The target is a ComEA family DNA-binding protein from Cellvibrionales, or possibly one domain of it.

Target sequence: MGLMVMCFGALPMTSFAETPVNINLATAESLAEALEGVGLAKATRIIEYREAYGPFEQIEELASVQGIGQATIDKNRDVIRLQ

The site runs from Y49 to Q70 across helices and loops, and includes tyrosines, glutamates and glutamines. The starting design is a 94-residue minibinder that the model cannot place on the target with confidence.

Starting sequence: SEEIEKARRLLLRQLRVVRGFLRSMKISEDPEAFVESLENILGLIERLVENNPRFERVKELFVKLIRAIGDNPENVDREEADRLREEIRRLLEQ

Here is the predicted structure of the unmutated complex.
């Protein structure tokens, strides 16, 4: 059994307390699981957008995806990664 | 200034999306949903550039573009929408 050092109570909240998702690489399933308010249909549209227009260069570009608005972006801002 | 450049890049990307929509309508199952996404982008631009006079003409034209697509969603005036798209692009690239 490998020994894993657990740092209880000292972990930074920014060091993977949430499940971040790379919107330029993730699958539709991963996007739907990671992004609150984004189901599989909206996640598929994210994939279609990046395939048609290239990788997202800003988080705000998600508003170009049908069914994703400012509120959805704002509530997920902390978990969205571009790289 | 960083906000201005963000707004410029967002608008230029959105104009490419509009061009794709006008050529094939592949993106949208519903033109009204596409119009809603354009209105969301306009709202983000307004936050980013806050009364910047450089963007006032661009915003006016973008509203006209939204109307050209949304006023008759069963028969979009593609020539008018494309003219508006191109005019906005030229202003952004000055």
């Amino acid at each position: 059994m490998g020994l894993m050092v657990m740092c209880f109570g000292a972990l930074p909240m920014t060091s993977f307390a949430e499940t971040p998702v790379n919107i330029n690489l993730a699958t539709a399933e991963s996007l739907a699981e990671a992004l609150e308010g984004v189901g599989l249909a909206k996640a598929t549209r994210i994939i279609e957008y990046r395939e048609a227009y290239g990788p997202f260069e800003q988080i705000e570009e998600l508003a170009s995806v049908q069914g994703i608005g400012q509120a959805t972006i704002d509530k997920n801002r902390d978990v969205i990664r571009l790289q | 200034s960083e906000e201005i450049e963000k707004a410029r890049r967002l608008l230029l990307r959105q104009l490419r999306v509009v061009r794709g929509f006008l050529r094939s309508m592949k993106i949208s199952e519903d033109p009204e949903a596409f119009v809603e996404s354009l209105e969301n982008i306009l709202g983000l631009i307004e936050r980013l550039v806050e009364n910047n006079p450089r963007f006032e003409r661009v915003k006016e034209l973008f509203v006209k573009l939204i109307r050209a697509i949304g006023d008759n969603p069963e028969n979009v005036d593609r020539e008018e929408a494309d003219r508006l798209r191109e005019e906005i692009r030229r202003l952004l690239e000055q």

All structures and outcomes here are computed, so each binding verdict is a prediction from a modelled interface, not a measurement. Each trial makes substitutions in the binder and is compared with the incumbent, the best design so far.

Trial 1: what does E39R/L44I do in helix 2?

Result: predicted affinity is far higher, and this becomes the incumbent. The binder now has a defined pose, with I44 against target E60 and Q70. R39 makes no consistent contact, though replacing an acid with a base could suit an acidic site. Neither substitution can be credited alone.

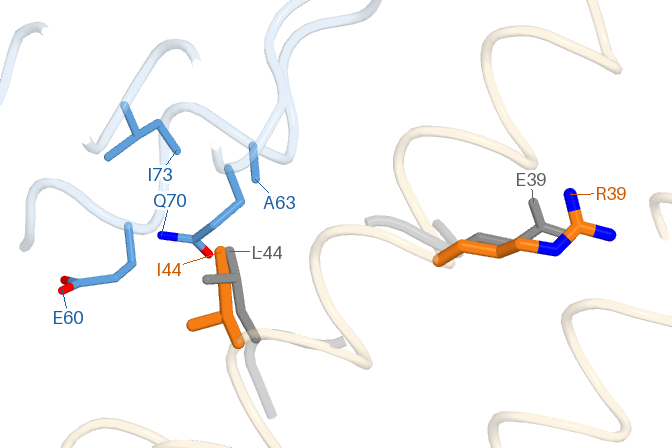
E39R/L44I with target E60, A63, Q70 and I73, showing old side chains in gray, new ones in orange and target residues in blue. Here and below, any dashes link polar atoms that lie close in one sampled model; only those that persist from model to model count as bonds in the text.

Trial 2: how does K6Q/G43S fare, with a substitution in each of helices 1 and 2?

Result: predicted binding is reduced. Q6 keeps the backbone hydrogen bond to target Q58 but loses the lysine's packing there and its salt bridge to E60. Binder S37 gains contact with target S64, while position 43 stays unengaged. The lost charge pair is a plausible cause.

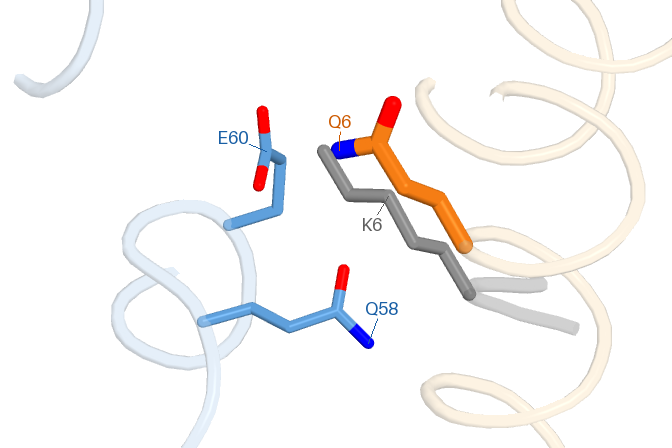
K6Q beside target Q58 and E60.

Trial 3: what happens with N40H in helix 2?

Result: the variant is far less likely to bind, by the model. N40 only grazes target A63, I68 and G69. The histidine rests against G69, and binder S37 again meets target S64. These contacts do not explain the drop, although a ring may be awkward so near the target's loop.

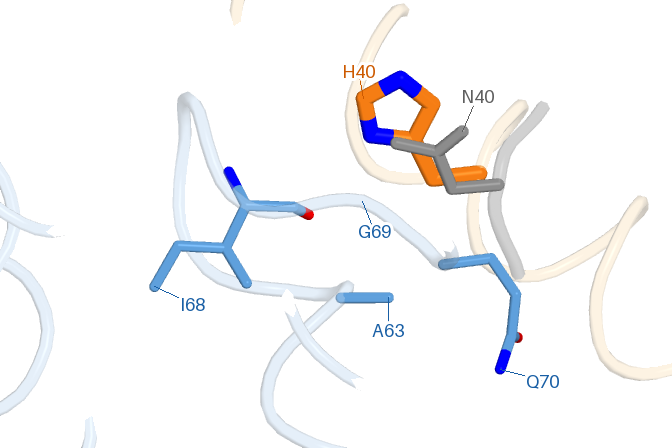
N40H with target A63, I68, G69 and Q70.

Trial 4: how does helix 1 respond to L10M/Q14E?

Result: predicted affinity falls sharply, and the pose becomes uncertain. In the incumbent, L10 lies against target E60 and E61, and Q14 hydrogen-bonds to target S64. Methionine is more flexible, and glutamate brings negative charge toward an acidic surface. Either could be responsible.

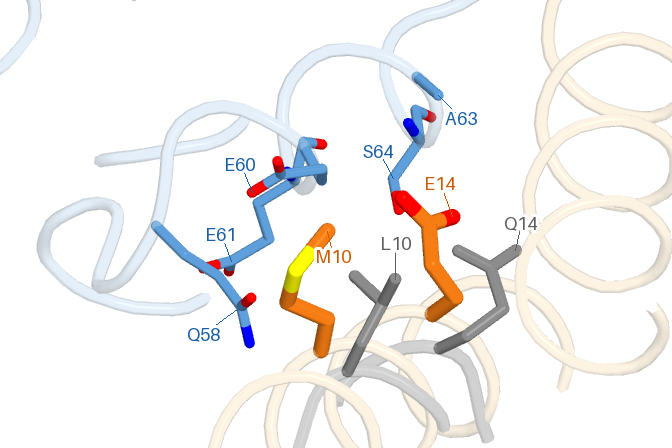
L10M/Q14E laid onto the earlier pose, with target Q58, E60, E61, A63 and S64.

Trial 5: what about G20A/L48R, in helices 1 and 2?

Result: the pair is expected to help and joins the incumbent. A20 adds a methyl group against target Y53, which glycine hardly reached. Where L48 had no stable contact, R48 hydrogen-bonds to target Q58 and lies along E60, forming a salt bridge as binder K6 gives up its own. Both substitutions look useful, but this trial cannot separate them.

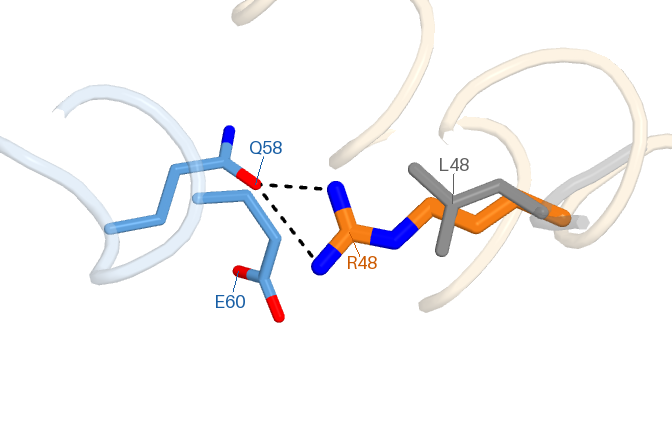
L48R with target Q58 and E60.

Trial 6: what does R9H do in helix 1?

Result: predicted affinity is lower. R9 brushes target E57 and Q58, whereas H9 brushes only Q58. Binder R13 gains a hydrogen bond to the backbone of target G54. Even a loosely placed positive charge may be useful near E57, and histidine is mostly neutral.

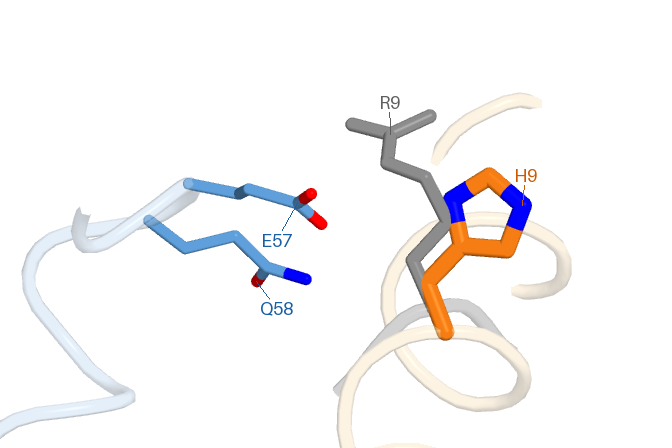
R9H near target E57 and Q58.

Trial 7: how does R48Q compare in helix 2?

Result: the substitution is expected to hurt. Glutamine only skims target Q58 and E60, losing the hydrogen bond and salt bridge, and binder L10 also loses contact with E60. This single substitution suggests that arginine's reach and charge matter here.

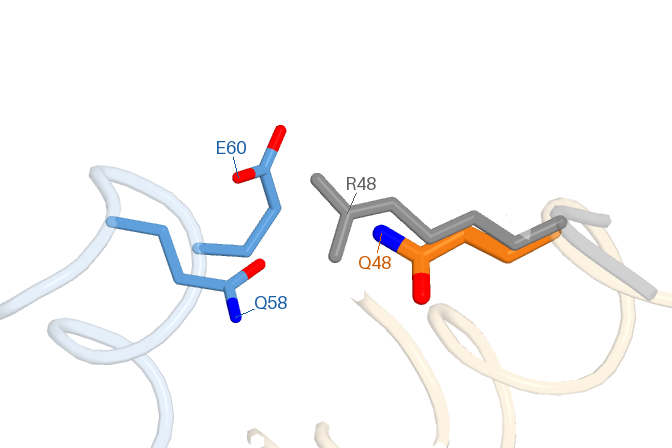
R48Q with target Q58 and E60.

Trial 8: what follows from V17L in helix 1?

Result: predicted binding is greatly reduced. Valine sits against target Y53. Leucine reaches Y49 as well, but binder R13 loses its packing with Y53. The larger side chain may disturb its neighbour's fit.

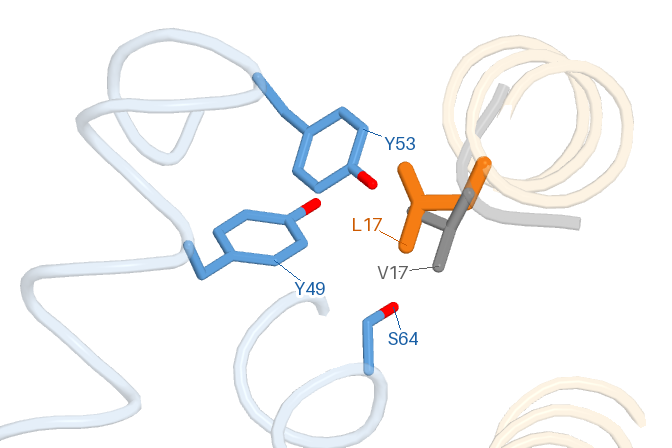
V17L with target Y49, Y53 and S64.

Trial 9: what is the effect of R13S/R47L, in helices 1 and 2?

Result: the model makes binding far less likely. R13 lies against target Y49, Y53 and E61, hydrogen-bonds to the P55 backbone and forms salt bridges with E57 and E61. Serine retains just faint contact with Y49 and E61. L47 also loses the arginine's hydrogen bond and packing with target Q70. The R13 network looks the greater loss, though it is not tested alone.

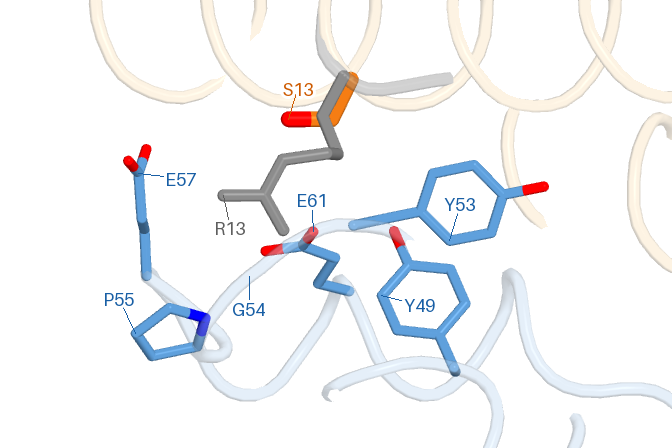
R13S with target Y49, Y53, G54, P55, E57 and E61.

Trial 10: how does V17I fare in helix 1?

Result: predicted affinity drops, though less than with leucine. Isoleucine also contacts both target Y49 and Y53. Since both larger residues fall short, the space beside these rings seems better suited to valine.

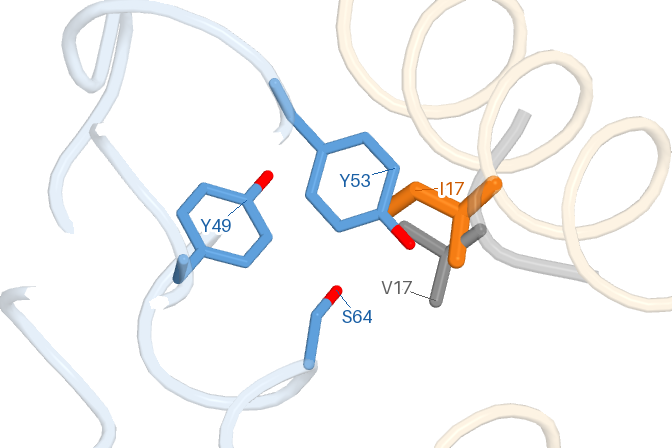
V17I with target Y49, Y53 and S64.

Trial 11: what does L10I change in helix 1?

Result: it is expected to hurt badly. Leucine rests on target E60 and E61, while isoleucine meets Q58 instead. The two are the same size, so shape probably matters: branching closer to the backbone may keep isoleucine from lying along the glutamates' carbon chains.

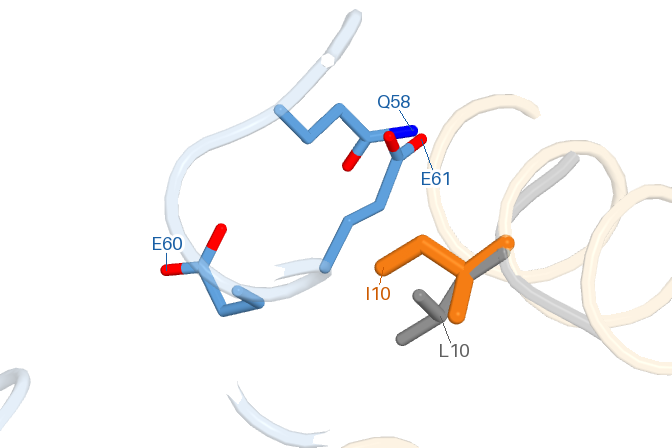
L10I with target Q58, E60 and E61.

Trial 12: what happens with R16F/N40K, in helices 1 and 2?

Result: predicted affinity is much lower. Locally, both gain contact. F16 leans on target Y53, where R16 only grazed A52 and Y53, and K40 meets target A63 and hydrogen-bonds to the A63 and I68 backbones. Elsewhere, binder L10 loses target E60, binder A33 loses target Q66, and binder R47 loses its hydrogen bond to target Q70. The new contacts may come at the expense of the overall fit.

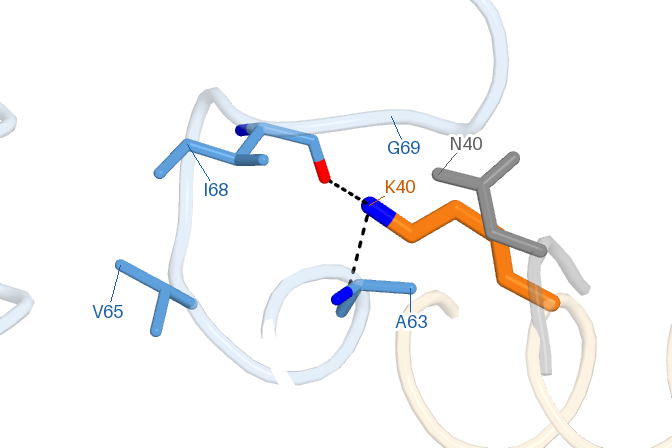
N40K with target A63, V65, I68 and G69.

Trial 13: how does helix 1 take R9E/R16V?

Result: this variant is less likely to bind, by the model. The light contacts dwindle, with E9 keeping only target Q58 and V16 only Y53. Binder R13 loses its packing with target Y53 and gains a hydrogen bond to the G54 backbone. As with R9H, losing positive charge near the target's glutamates may contribute.

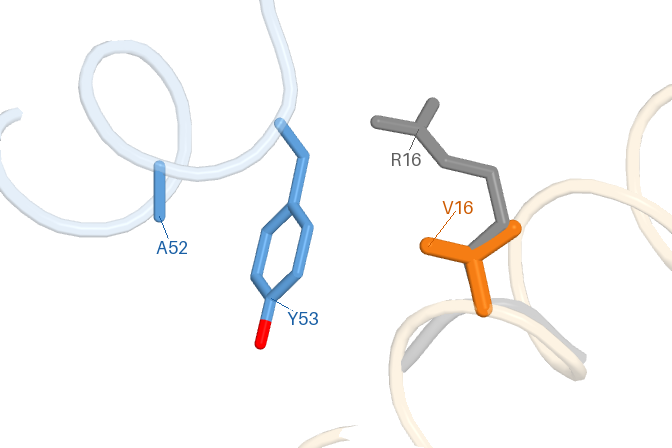
R16V with target A52 and Y53.

Trial 14: what comes of K6Y/Q14R in helix 1?

Result: predicted binding is severely reduced, and the model can no longer place the binder reliably. In the incumbent, K6 has a backbone hydrogen bond to target Q58, and Q14 bonds to S64. Both variants that replace Q14 lose the pose, hinting that glutamine matters, but each carries another substitution.

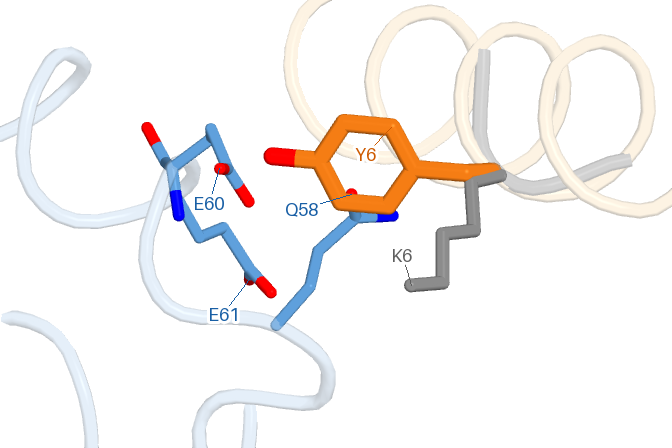
K6Y laid onto the earlier pose, with target Q58, E60 and E61.

Trial 15: what does G43S/R48E do in helix 2?

Result: predicted affinity goes down. S43 just reaches target Q70, where glycine had no stable contact. E48 gives up the arginine's interactions with target Q58 and E60 and puts a like charge beside E60. Alongside R48Q, this points to a preference for positive charge.

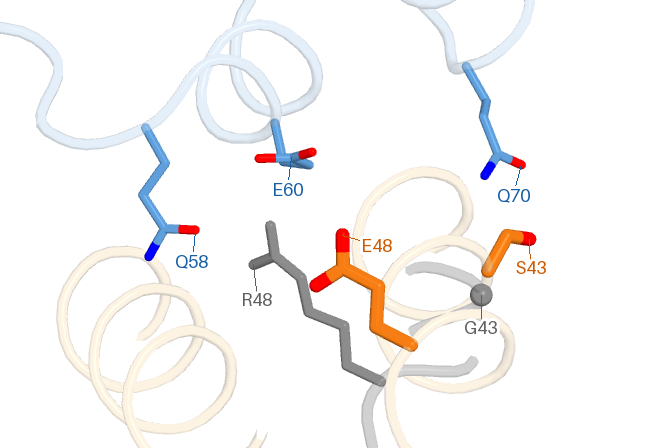
G43S/R48E with target Q58, E60 and Q70.

Trial 16: how does S37V fare in helix 2?

Result: predicted binding is improved, making this the new incumbent. Serine contacts target S64, and valine extends that packing to Q66. A compact nonpolar group plausibly covers this patch more fully.

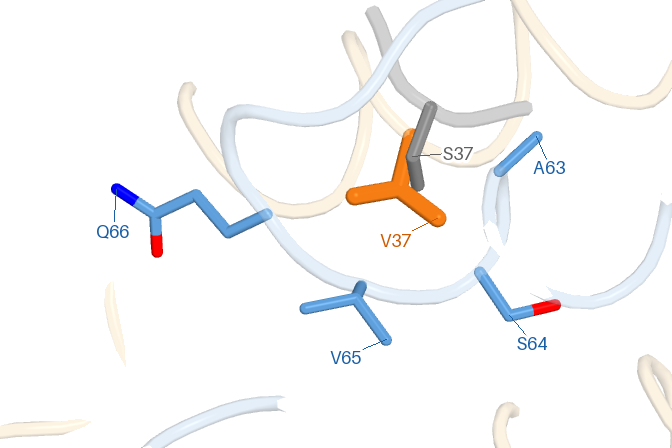
S37V with target A63, S64, V65 and Q66.

Trial 17: what about E50P, in a binder loop?

Result: predicted binding is essentially unchanged, and the incumbent stays. Neither residue makes consistent contact with the target, which may be why the swap is tolerated.

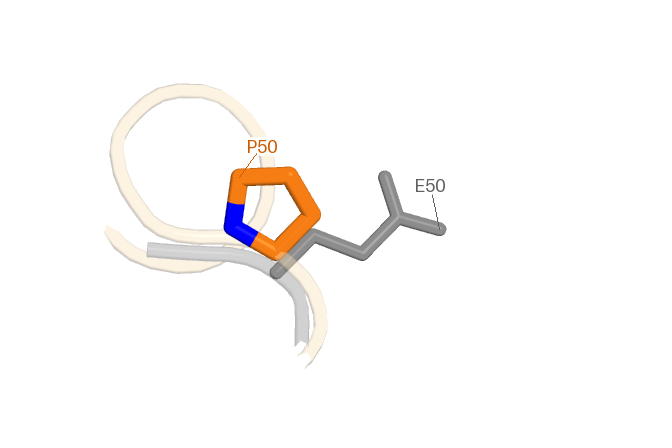
E50P, with no target residue close enough to draw.

Trial 18: what happens with A33G/V37G in helix 2?

Result: predicted affinity is about the same, so the incumbent is kept. The packing of A33 against target Q66, and of V37 against S64 and Q66, gives way to glancing contacts around A63, S64 and Q66. Meanwhile, binder Q14 gains a hydrogen bond to target Y49, and binder V17 meets the same ring. Binder R16 trades a hydrogen bond to the target Y53 backbone for a salt bridge with E57. These shifts may compensate, so valine at 37 appears helpful but dispensable.

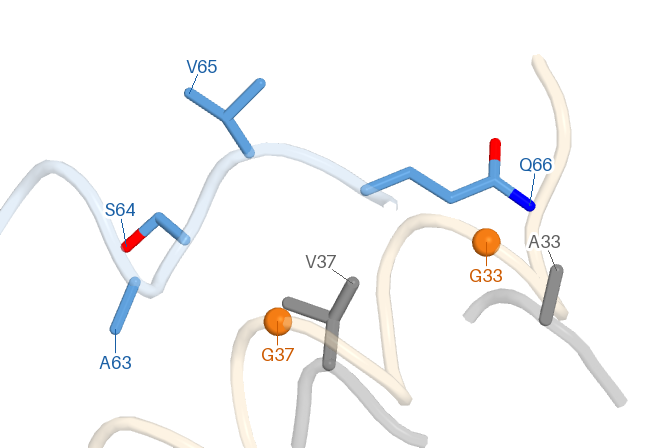
A33G/V37G with target A63, S64, V65 and Q66.

The best design overall comes from trial 16 and carries G20A/S37V/E39R/L44I/L48R. It has a confidently modelled interface and is predicted to be far more likely to bind than the starting design.

Final sequence: SEEIEKARRLLLRQLRVVRAFLRSMKISEDPEAFVEVLRNILGIIERRVENNPRFERVKELFVKLIRAIGDNPENVDREEADRLREEIRRLLEQ

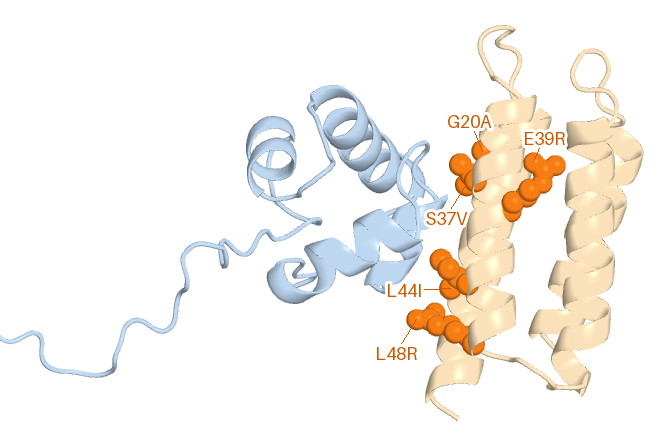
The final complex, with the target in pale blue, the binder in pale orange and side chains that differ from the start as orange spheres.

For this target, the predictions favor long, positively charged side chains facing its glutamates. In the final model, binder R13 pairs with target E57 and E61, R9 with E57, and R48 with E60. Hydrogen bonds support these, from binder R48 and K6 to target Q58, from Q14 to S64, and from R13 and R16 to the target backbone around Y53.

Around these, the model prefers nonpolar side chains of the right size and shape: binder L10 against target E61, and compact V17 and A20 against Y53. On helix 2, binder I44 meets target E60 and I41 meets A63, while A33 and V37 cover the more forgiving patch at S64 and Q66.

The predictions argue against removing positive charge at binder positions 9 and 48, enlarging V17, swapping L10 for isoleucine, or adding bulk at N40. Replacing K6, R13, Q14, R16 or R47 also looks risky, though that evidence comes only from paired substitutions. A new contact is not enough by itself, since several variants gain one and still have lower predicted affinity.